Designing an antibody Fv against a gammaproteobacterial thioesterase

The target is a thioesterase from Gammaproteobacteria, possibly one domain of a larger protein. The site covers a largely hydrophobic helix and its neighbouring loops and strands.

Target sequence: MRITAADAGEETLTIVMPLKPEFERQAGTGQFHGGPIAALIDTAGCFALIMLQGHGVPTVNFRTDYLRPAVNTSLTAIAKVRRVGRLVGVVDVDVFDDDTRLVAVGRGTFGSQGD

Starting Fv: VH: QVQLVQSGAEVKKPGSSVKVSCKASGGTSGHSSTSWVRQAPGQGLEWMGWILPFLGATNYAQKFQGRVIITADESSNTAYMELNSLKSEDTAVYYCAKHYFDLGGGFSSGSGRDRLIWGQGTMVTVSS VL: DIVLTQTPLSLPVSLGDQASISCRSSQSVEELGGEKRFHWYLQKPGQSPKLLIYKVSNRDSGVPDRFSGSGSGTDFTLKISRVEAEDLGVYFCSQISRGVVYTFGAGTKLELK

This is the structural model for those sequences.
């Protein structure tokens, strides 16, 4: 995973995740498994909140909706912070393929208090 | 204990640039952000900006936007602050200050103190 | 932009006195993540600042219980119940806003009469 943009003013963060053999649904298919996509959403959401808070945040939960197969492509996740409340922050994440198609969406809830 | 050692004092002419380094040593586990804060003689503290290297994120105070560049080299545990177009009013002690944290945080700790570990300061004098 | 205004700028005391330092914010201090990230520092001559009180009222490790912080909204106070010689120096209030933007007060010099 490689962070390509982090914008504290817009409260957005962008991560690119290239396809690797260990991310494939089945060896040789070039299709991403759902697990790596879910991990990308969790990571992007967490990092967007860390950027705003200046400290680590634990994942409380997150939801992933898989919309299209991701085949022979890298993935670009764009995280947008929705709100930072007293106990938790909420981040929306959109995941795109190289053709800018939306392949997954998610929402994460993270602890917002510091260590 | 983490210790921050900054580069030595500098004397500069107006219009030139300065680059101050800040090297961390000792038990440097976890991730960190580095802020740069200056203090003109007899005056208060002025925050200039920070870098969060694992995200490639920087944030600069509006007063310094366009004149300050903050960078980091994680392989050497060294952060840098470069201030361009120096003026006499830039004469100050420049501090680096680091905040260390774990990515996951913890609900049970509740102890996010925003504690900063400070370098010794670097005197930058700008005079004709 | 947020401005922190400290009063007084100089506070002459005798050892054993109670001391009180005020810090007023131009805007209500943000509760980013439900916490007012408002801190007090002590800077002794020739030294870097040291954290004294974090998040309005919490003493950092090793800070004696004669130090207390309080406040809400825009008004914050640091009190020293009995000033000792080691307490002399310059006290700064600070706050951290969204995006980890720091603001500092101008300082209050606690000094002997």
């Amino acid at each position: 995973m490689r962070i390509t943009a982090a914008d504290a003013g817009e409260e957005t963060l962008t991560i690119v995740m290239p396809l690797k053999p260990e991310f494939e649904r089945q060896a040789g298919t070039g299709q991403f498994h759902g697990g790596p996509i879910a991990a990308l959403i969790d990571t992007a959401g967490c990092f967007a909140l860390i950027m705003l808070q200046g400290h680590g945040v634990p994942t409380v939960n997150f939801r992933t909706d898989y919309l299209r197969p991701a085949v022979n492509t890298s993935l670009t996740a764009i995280a947008k912070v929705r709100r930072v409340g007293r106990l938790v922050g909420v981040v929306d994440v959109d995941v795109f393929d190289d053709d800018t198609r939306l392949v997954a969406v998610g929402r994460g809830t993270f602890g917002s208090q510091g260590d | 204990q983490v210790q921050l050692v900054q580069s030595g004092a500098e004397v500069k002419k107006p219009g030139s640039s300065v680059k101050v380094s800040c090297k961390a040593s000792g038990g440097t586990s976890g991730h960190s952000s580095t802020s740069w804060v200056r203090q003109a003689p007899g005056q208060g503290l002025e925050w200039m900006g920070w870098i969060l290297p694992f995200l490639g994120a920087t944030n600069y105070a509006q007063k310094f936007q366009g004149r300050v560049i903050i960078t980091a080299d994680e392989s050497s545990n060294t952060a840098y602050m470069e201030l361009n177009s120096l003026k006499s009013e830039d004469t100050a002690v420049y501090y680096c200050a680091k905040h260390y944290f774990d990515l996951g945080g913890g609900f049970s700790s509740g102890s996010g103190r925003d504690r900063l570990i400070w370098g010794q300061g670097t005197m930058v004098t700008v005079s004709s | 932009d947020i401005v922190l205004t400290q009063t007084p700028l100089s506070l002459p005391v005798s050892l054993g006195d109670q001391a009180s330092i005020s810090c007023r914010s131009s805007q209500s201090v943000e509760e980013l993540g439900g916490e007012k990230r408002f801190h007090w520092y002590l800077q002794k001559p020739g030294q870097s600042p040291k954290l004294l009180i974090y998040k309005v009222s919490n003493r950092d490790s090793g800070v004696p219980d004669r130090f207390s912080g309080s406040g809400s909204g825009t008004d914050f106070t640091l009190k020293i119940s009995r000033v000792e010689a080691e307490d002399l120096g310059v006290y700064f209030c600070s706050q951290i806003s969204r995006g980890v933007v720091y603001t500092f007060g101008a300082g209050t010099k606690l000094e002997l009469k």

Every structure and binding verdict here comes from computation rather than experiment. Numbering is sequential along each chain, and binder residues are marked VH or VL.

At the start, VH F54, L55, F101 and L103 cover the patch around target F47, I50 and M51. VL R37 and G99 hydrogen-bond to the backbone at the helix end, and VL R98 forms a salt bridge with target E11. This design is the first running best.

Step 1 is VH W50Y with VH G105H, and its predicted effect on binding is about nil. VH W50 only grazes target M51, and tyrosine finds no lasting partner. The histidine, like the glycine, merely brushes target V57. The starting design stays.

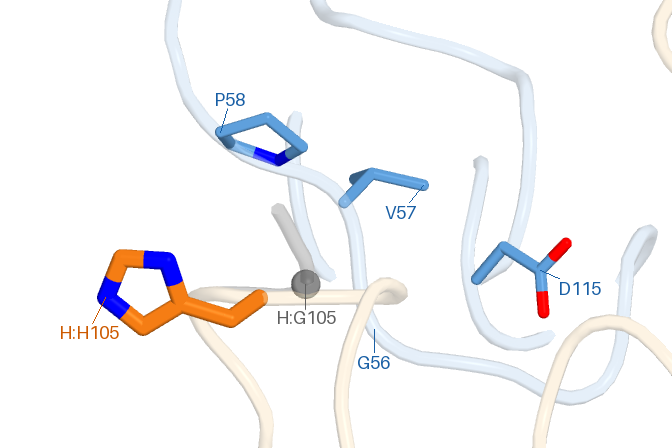
VH G105H near target G56, V57, P58 and D115, with the old side chain gray, the new one orange and target residues blue. The close-ups each come from a single predicted structure, whose polar contacts are dashed; the description keeps to bonds found in a majority of the models.

Step 2, VH F107I with VL R37Y, is predicted to bind far worse than the running best and is dropped. VH F107 rests on target P58 and VL R37 bonds to the target Q53 backbone, but the variant cannot be placed reliably, so its contacts are unknown.

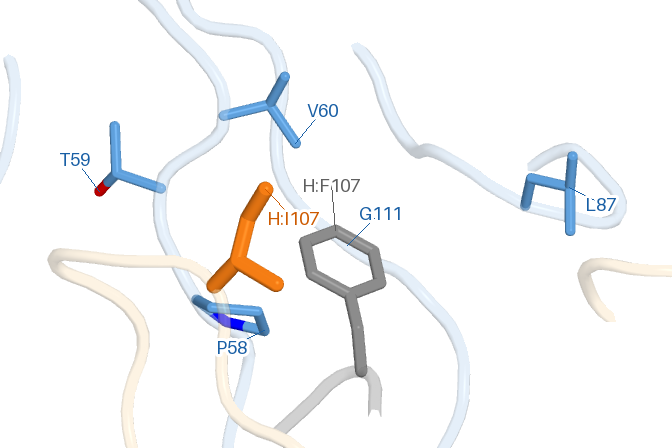
VH F107I overlaid on the earlier pose, near target P58, T59 and V60.

With VH F107K and VH G112K in step 3, the modelled complex strengthens, and both carry forward. The contact with target P58 goes, and VH K112 only skims target D115. Elsewhere, VH N59 meets target A8 and VL G33 gains a backbone hydrogen bond to target Q113, so the benefit may be indirect. Since VH F107 appears dispensable, VL R37Y becomes the likelier culprit in step 2.

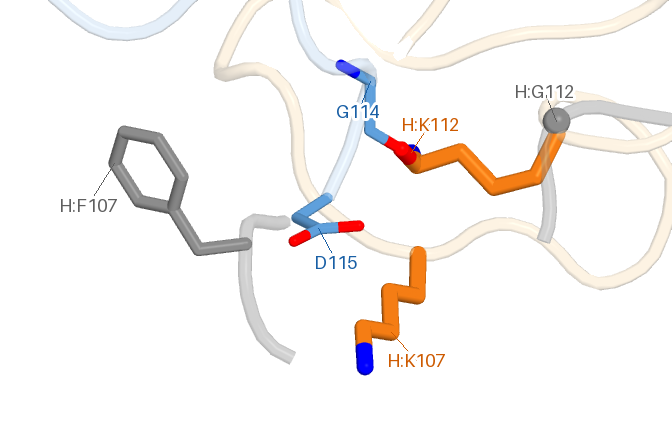
VH F107K and G112K near target G114 and D115, with the old binder overlaid on the new pose.

Step 4 is VL L32S with VL G33S, and the predicted result is a loss. VL L32 lies against target H55 and Q113, whereas its replacement bonds to the target V84 backbone. VL S33 loses the glycine's backbone bond, the pose shifts, and packing against target A8, V84 and Q53 disappears elsewhere. The new polar bond apparently cannot compensate, and neither serine is kept.

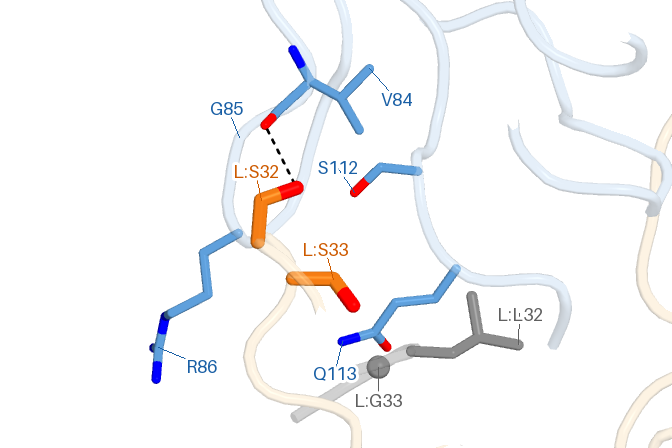
VL L32S and G33S near target V84, G85, R86 and Q113, with the old binder overlaid on the new pose.

Step 5, VL R37N with VL R98Y, is computed to bind far worse and is discarded. The arginines engage the target Q53 backbone and target E11, respectively. No dependable pose emerges, plausibly because asparagine lacks the reach and tyrosine the charge.

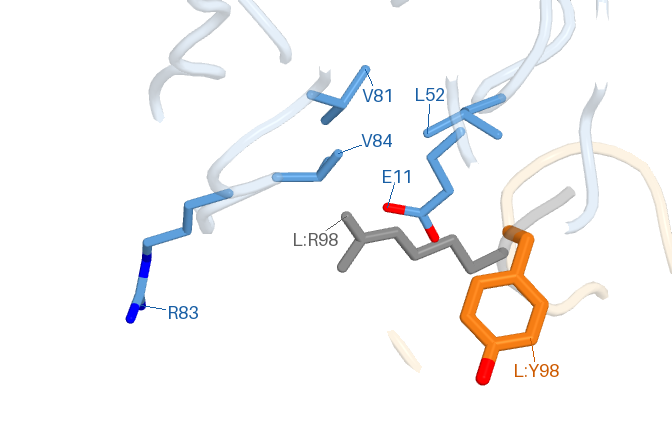
VL R98Y overlaid on the earlier pose, near target E11, L52 and V84.

With VH F101Q and VL E31S in step 6, the modelled complex weakens sharply, so the running best stands. The pair removes an aromatic ring from target I50 and H55 and a salt bridge to target R86. Either loss could explain why the variant has no clear placement.

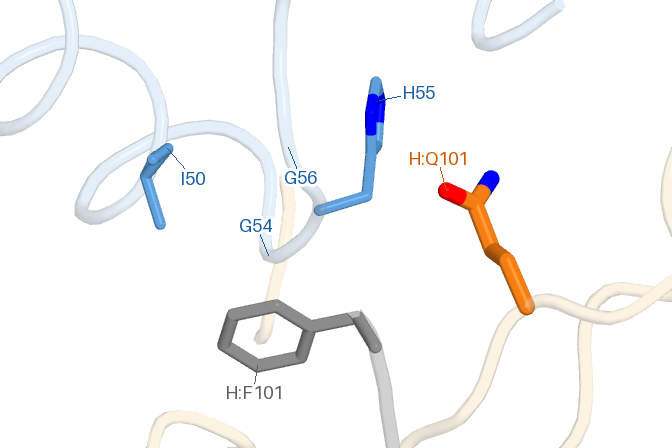
VH F101Q overlaid on the earlier pose, near target I50, G54 and H55.

Step 7, VH L55Y with VH G105E, brings a large predicted loss and is rejected. VH L55 nestles among target I3, L13, F47 and M51, a greasy pocket that may not accept tyrosine's bulk and hydroxyl. The glutamate could also repel nearby target D115. Without a trustworthy pose, both remain guesses.

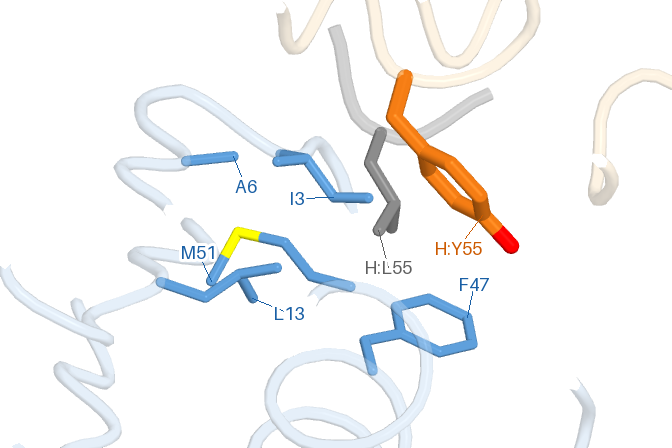
VH L55Y overlaid on the earlier pose, near target I3, L13, F47 and M51.

Step 8, VH L103P with VL L32K, is expected to bind far worse and is set aside. By now VH L103 makes only light contact around target I50, but proline could distort its loop. Lysine puts a charge where leucine meets target H55 and Q113. The new contacts are uncertain.

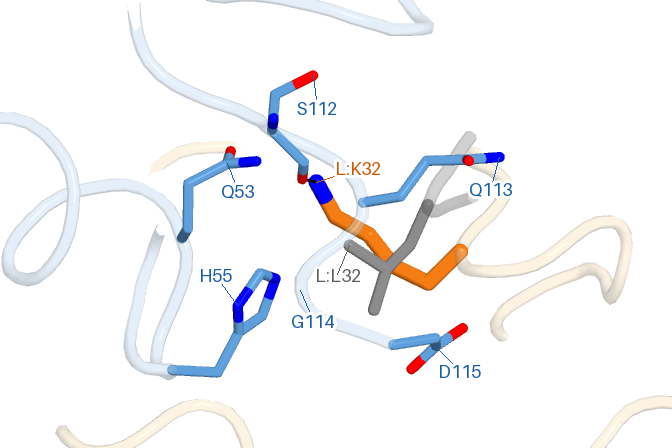
VL L32K near target Q53, H55 and Q113.

Owing to VH L55I and VL R37G in step 9, the predicted complex becomes much weaker, with no settled pose, and neither is retained. Glycine cannot supply arginine's bond to the target Q53 backbone, and isoleucine's branching may fit the leucine pocket poorly.

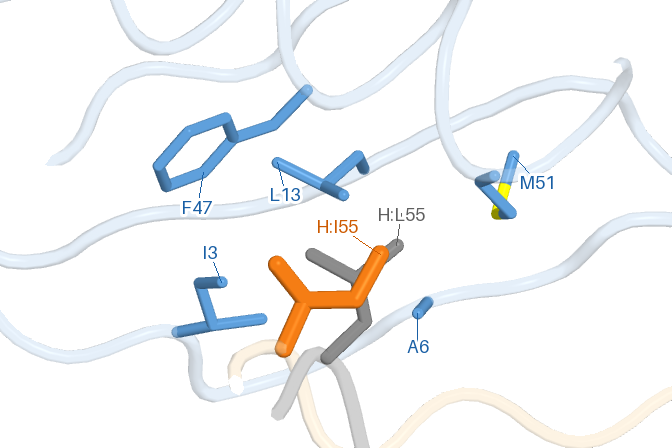
VH L55I near target I3, L13, F47 and M51.

Step 10 is VH F54M with VL G33F, and the predicted consequence is a gain. Methionine keeps the contacts with target F47 and I50. VL F33 trades the backbone bond to target Q113 for one to target G85 and settles among target Q53, V57, V84, V88, G89, G111 and S112. Filling this valine-rich hollow probably drives the gain, although neither substitution is tested alone. This becomes the running best.

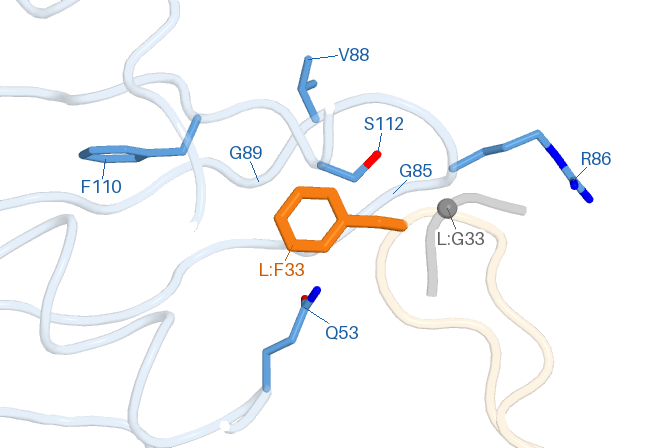
VL G33F near target Q53, G85, V88 and G89, with the old binder overlaid on the new pose.

Step 11, VL F33Q with VL R37K, is predicted to bind worse and is dropped. Lysine preserves the bond to the target Q53 backbone. Glutamine bonds there too, but gives up the ring's broad packing, which suggests that the hollow prefers nonpolar bulk.

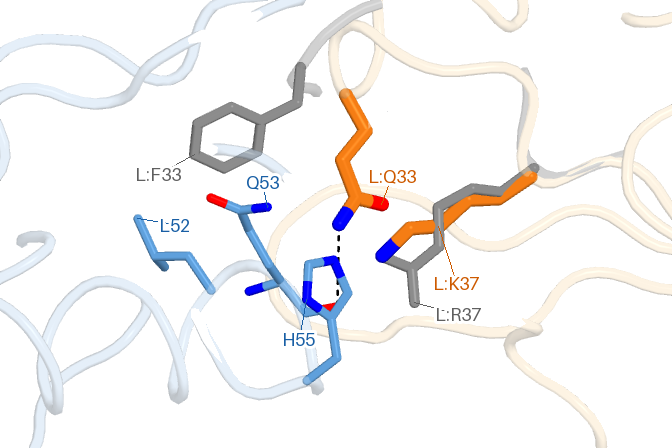
VL F33Q and R37K near target L52, Q53 and H55, with the old binder overlaid on the new pose.

With VH L52W and VH S111H in step 12, the modelled complex weakens, and the running best holds. Leucine only brushes target I50, while tryptophan presses against target I50, M51 and G54. However, VH M54 loses target I50 and VH L55 loses target I3 and L13, so the large ring may displace its neighbours. The histidine makes no stable contact.

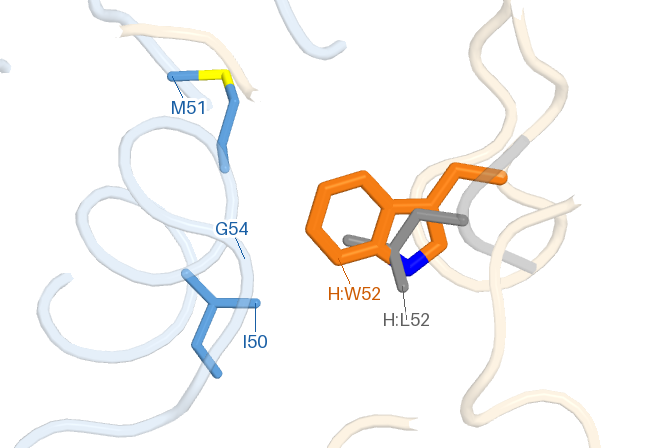
VH L52W near target I50, M51 and G54.

Step 13, VH G105F with VH S109D, yields a predicted gain, and both carry forward. The glycine's faint contacts vanish, and neither new residue holds onto the target. VL F33 adds a backbone bond to target R86, while VH M54 leaves target I50. The contacts do not clearly explain this result.

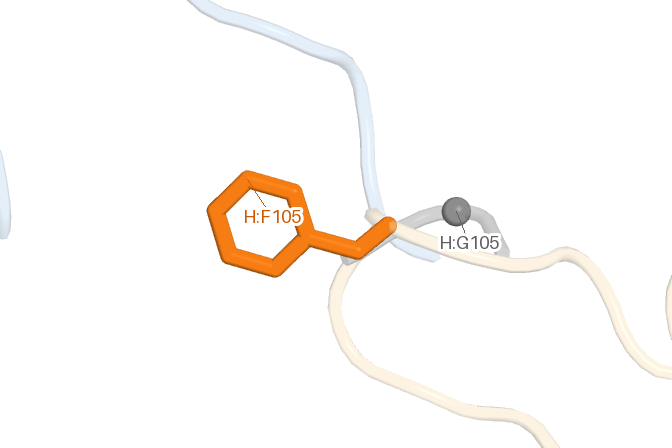
VH G105F, with the old binder overlaid on the new pose and no target residue close enough to draw.

Step 14, VL R98N with VL V100T, is computed to bind far worse and is rejected. The arginine pairs with target E11 and leans on target L52, while the valine meets target Q53. The variant has no reliable pose, and the lost salt bridge is a plausible cause.

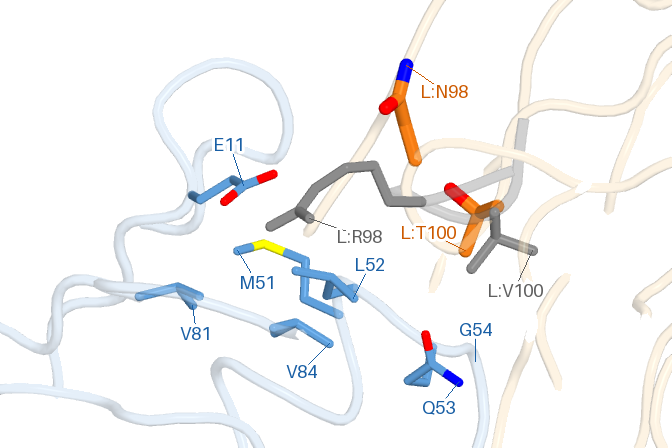
VL R98N and V100T overlaid on the earlier pose, near target E11, L52 and Q53.

With VH L55F and VH A57V in step 15, the predicted complex weakens greatly, and neither is kept. Phenylalanine touches the same pocket residues as leucine, and valine, like alanine, just reaches target A6. Yet hydrogen bonds from VL F33 to target R86 and from VL E35 to target H55 are lost. Extra bulk may nudge the whole Fv out of position.

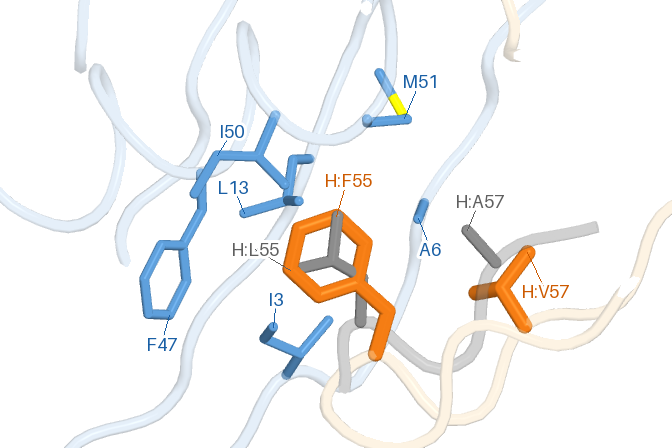
VH L55F and A57V near target I3, A6, L13, F47 and M51.

Step 16, VL L32F with VL G34S, makes essentially no predicted difference, so the running best stays. Phenylalanine keeps leucine's contact with target V84 and adds target G85. Serine retains the bond to target R86, which uses only backbone atoms.

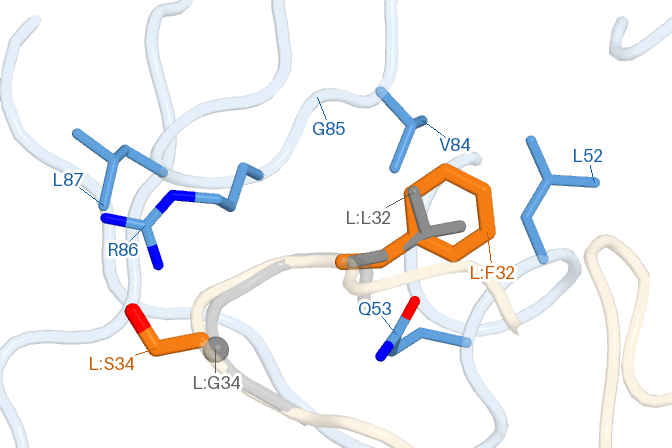
VL L32F and G34S near target V84, G85 and R86.

Step 17, VH F101Y with VL R98G, is expected to bind far worse and is discarded. It adds a hydroxyl to the ring lying on target I50, G54 and H55, and removes the salt bridge to target E11. With no credible pose, the two effects cannot be separated.

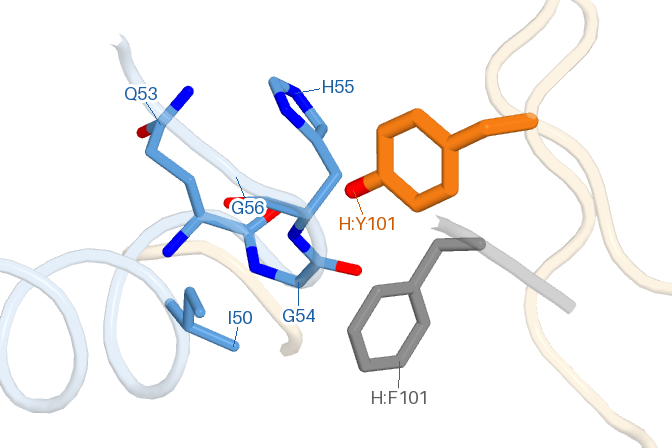
VH F101Y overlaid on the earlier pose, near target I50, G54 and H55.

The overall best is the step 13 design, predicted to bind far better than the start. It carries VH F54M, G105F, F107K, S109D and G112K, plus VL G33F.

Final Fv: VH: QVQLVQSGAEVKKPGSSVKVSCKASGGTSGHSSTSWVRQAPGQGLEWMGWILPMLGATNYAQKFQGRVIITADESSNTAYMELNSLKSEDTAVYYCAKHYFDLGFGKSDGSKRDRLIWGQGTMVTVSS VL: DIVLTQTPLSLPVSLGDQASISCRSSQSVEELFGEKRFHWYLQKPGQSPKLLIYKVSNRDSGVPDRFSGSGSGTDFTLKISRVEAEDLGVYFCSQISRGVVYTFGAGTKLELK

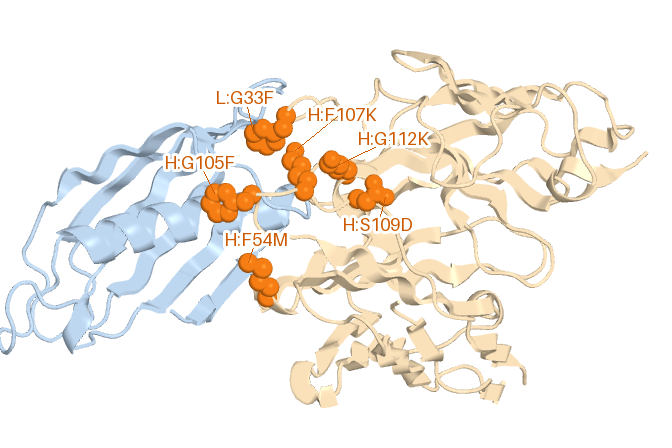
The final complex, with the target pale blue, the binder pale orange and side chains that differ from the start as orange spheres.

For this target, the predictions favor well-fitted hydrophobic anchors: leucine at VH 55 in the pocket by target F47 and M51, phenylalanine at VH 101 over target I50 and H55, and phenylalanine at VL 33 among target V57, V84 and V88. Around them, they favor a long hydrogen-bond donor at VL 37 for the target Q53 backbone, arginine at VL 98 for target E11, an acid at VL 31 for target R86, and a nonpolar residue at VL 32. Backbone bonds from VL 33 and 34 hold the loop at target G85 and R86.

Because substitutions come in pairs, these preferences are inferences. The predictions argue against reshaping VH L55, crowding it from VH 52, making the anchors polar or removing the salt bridges.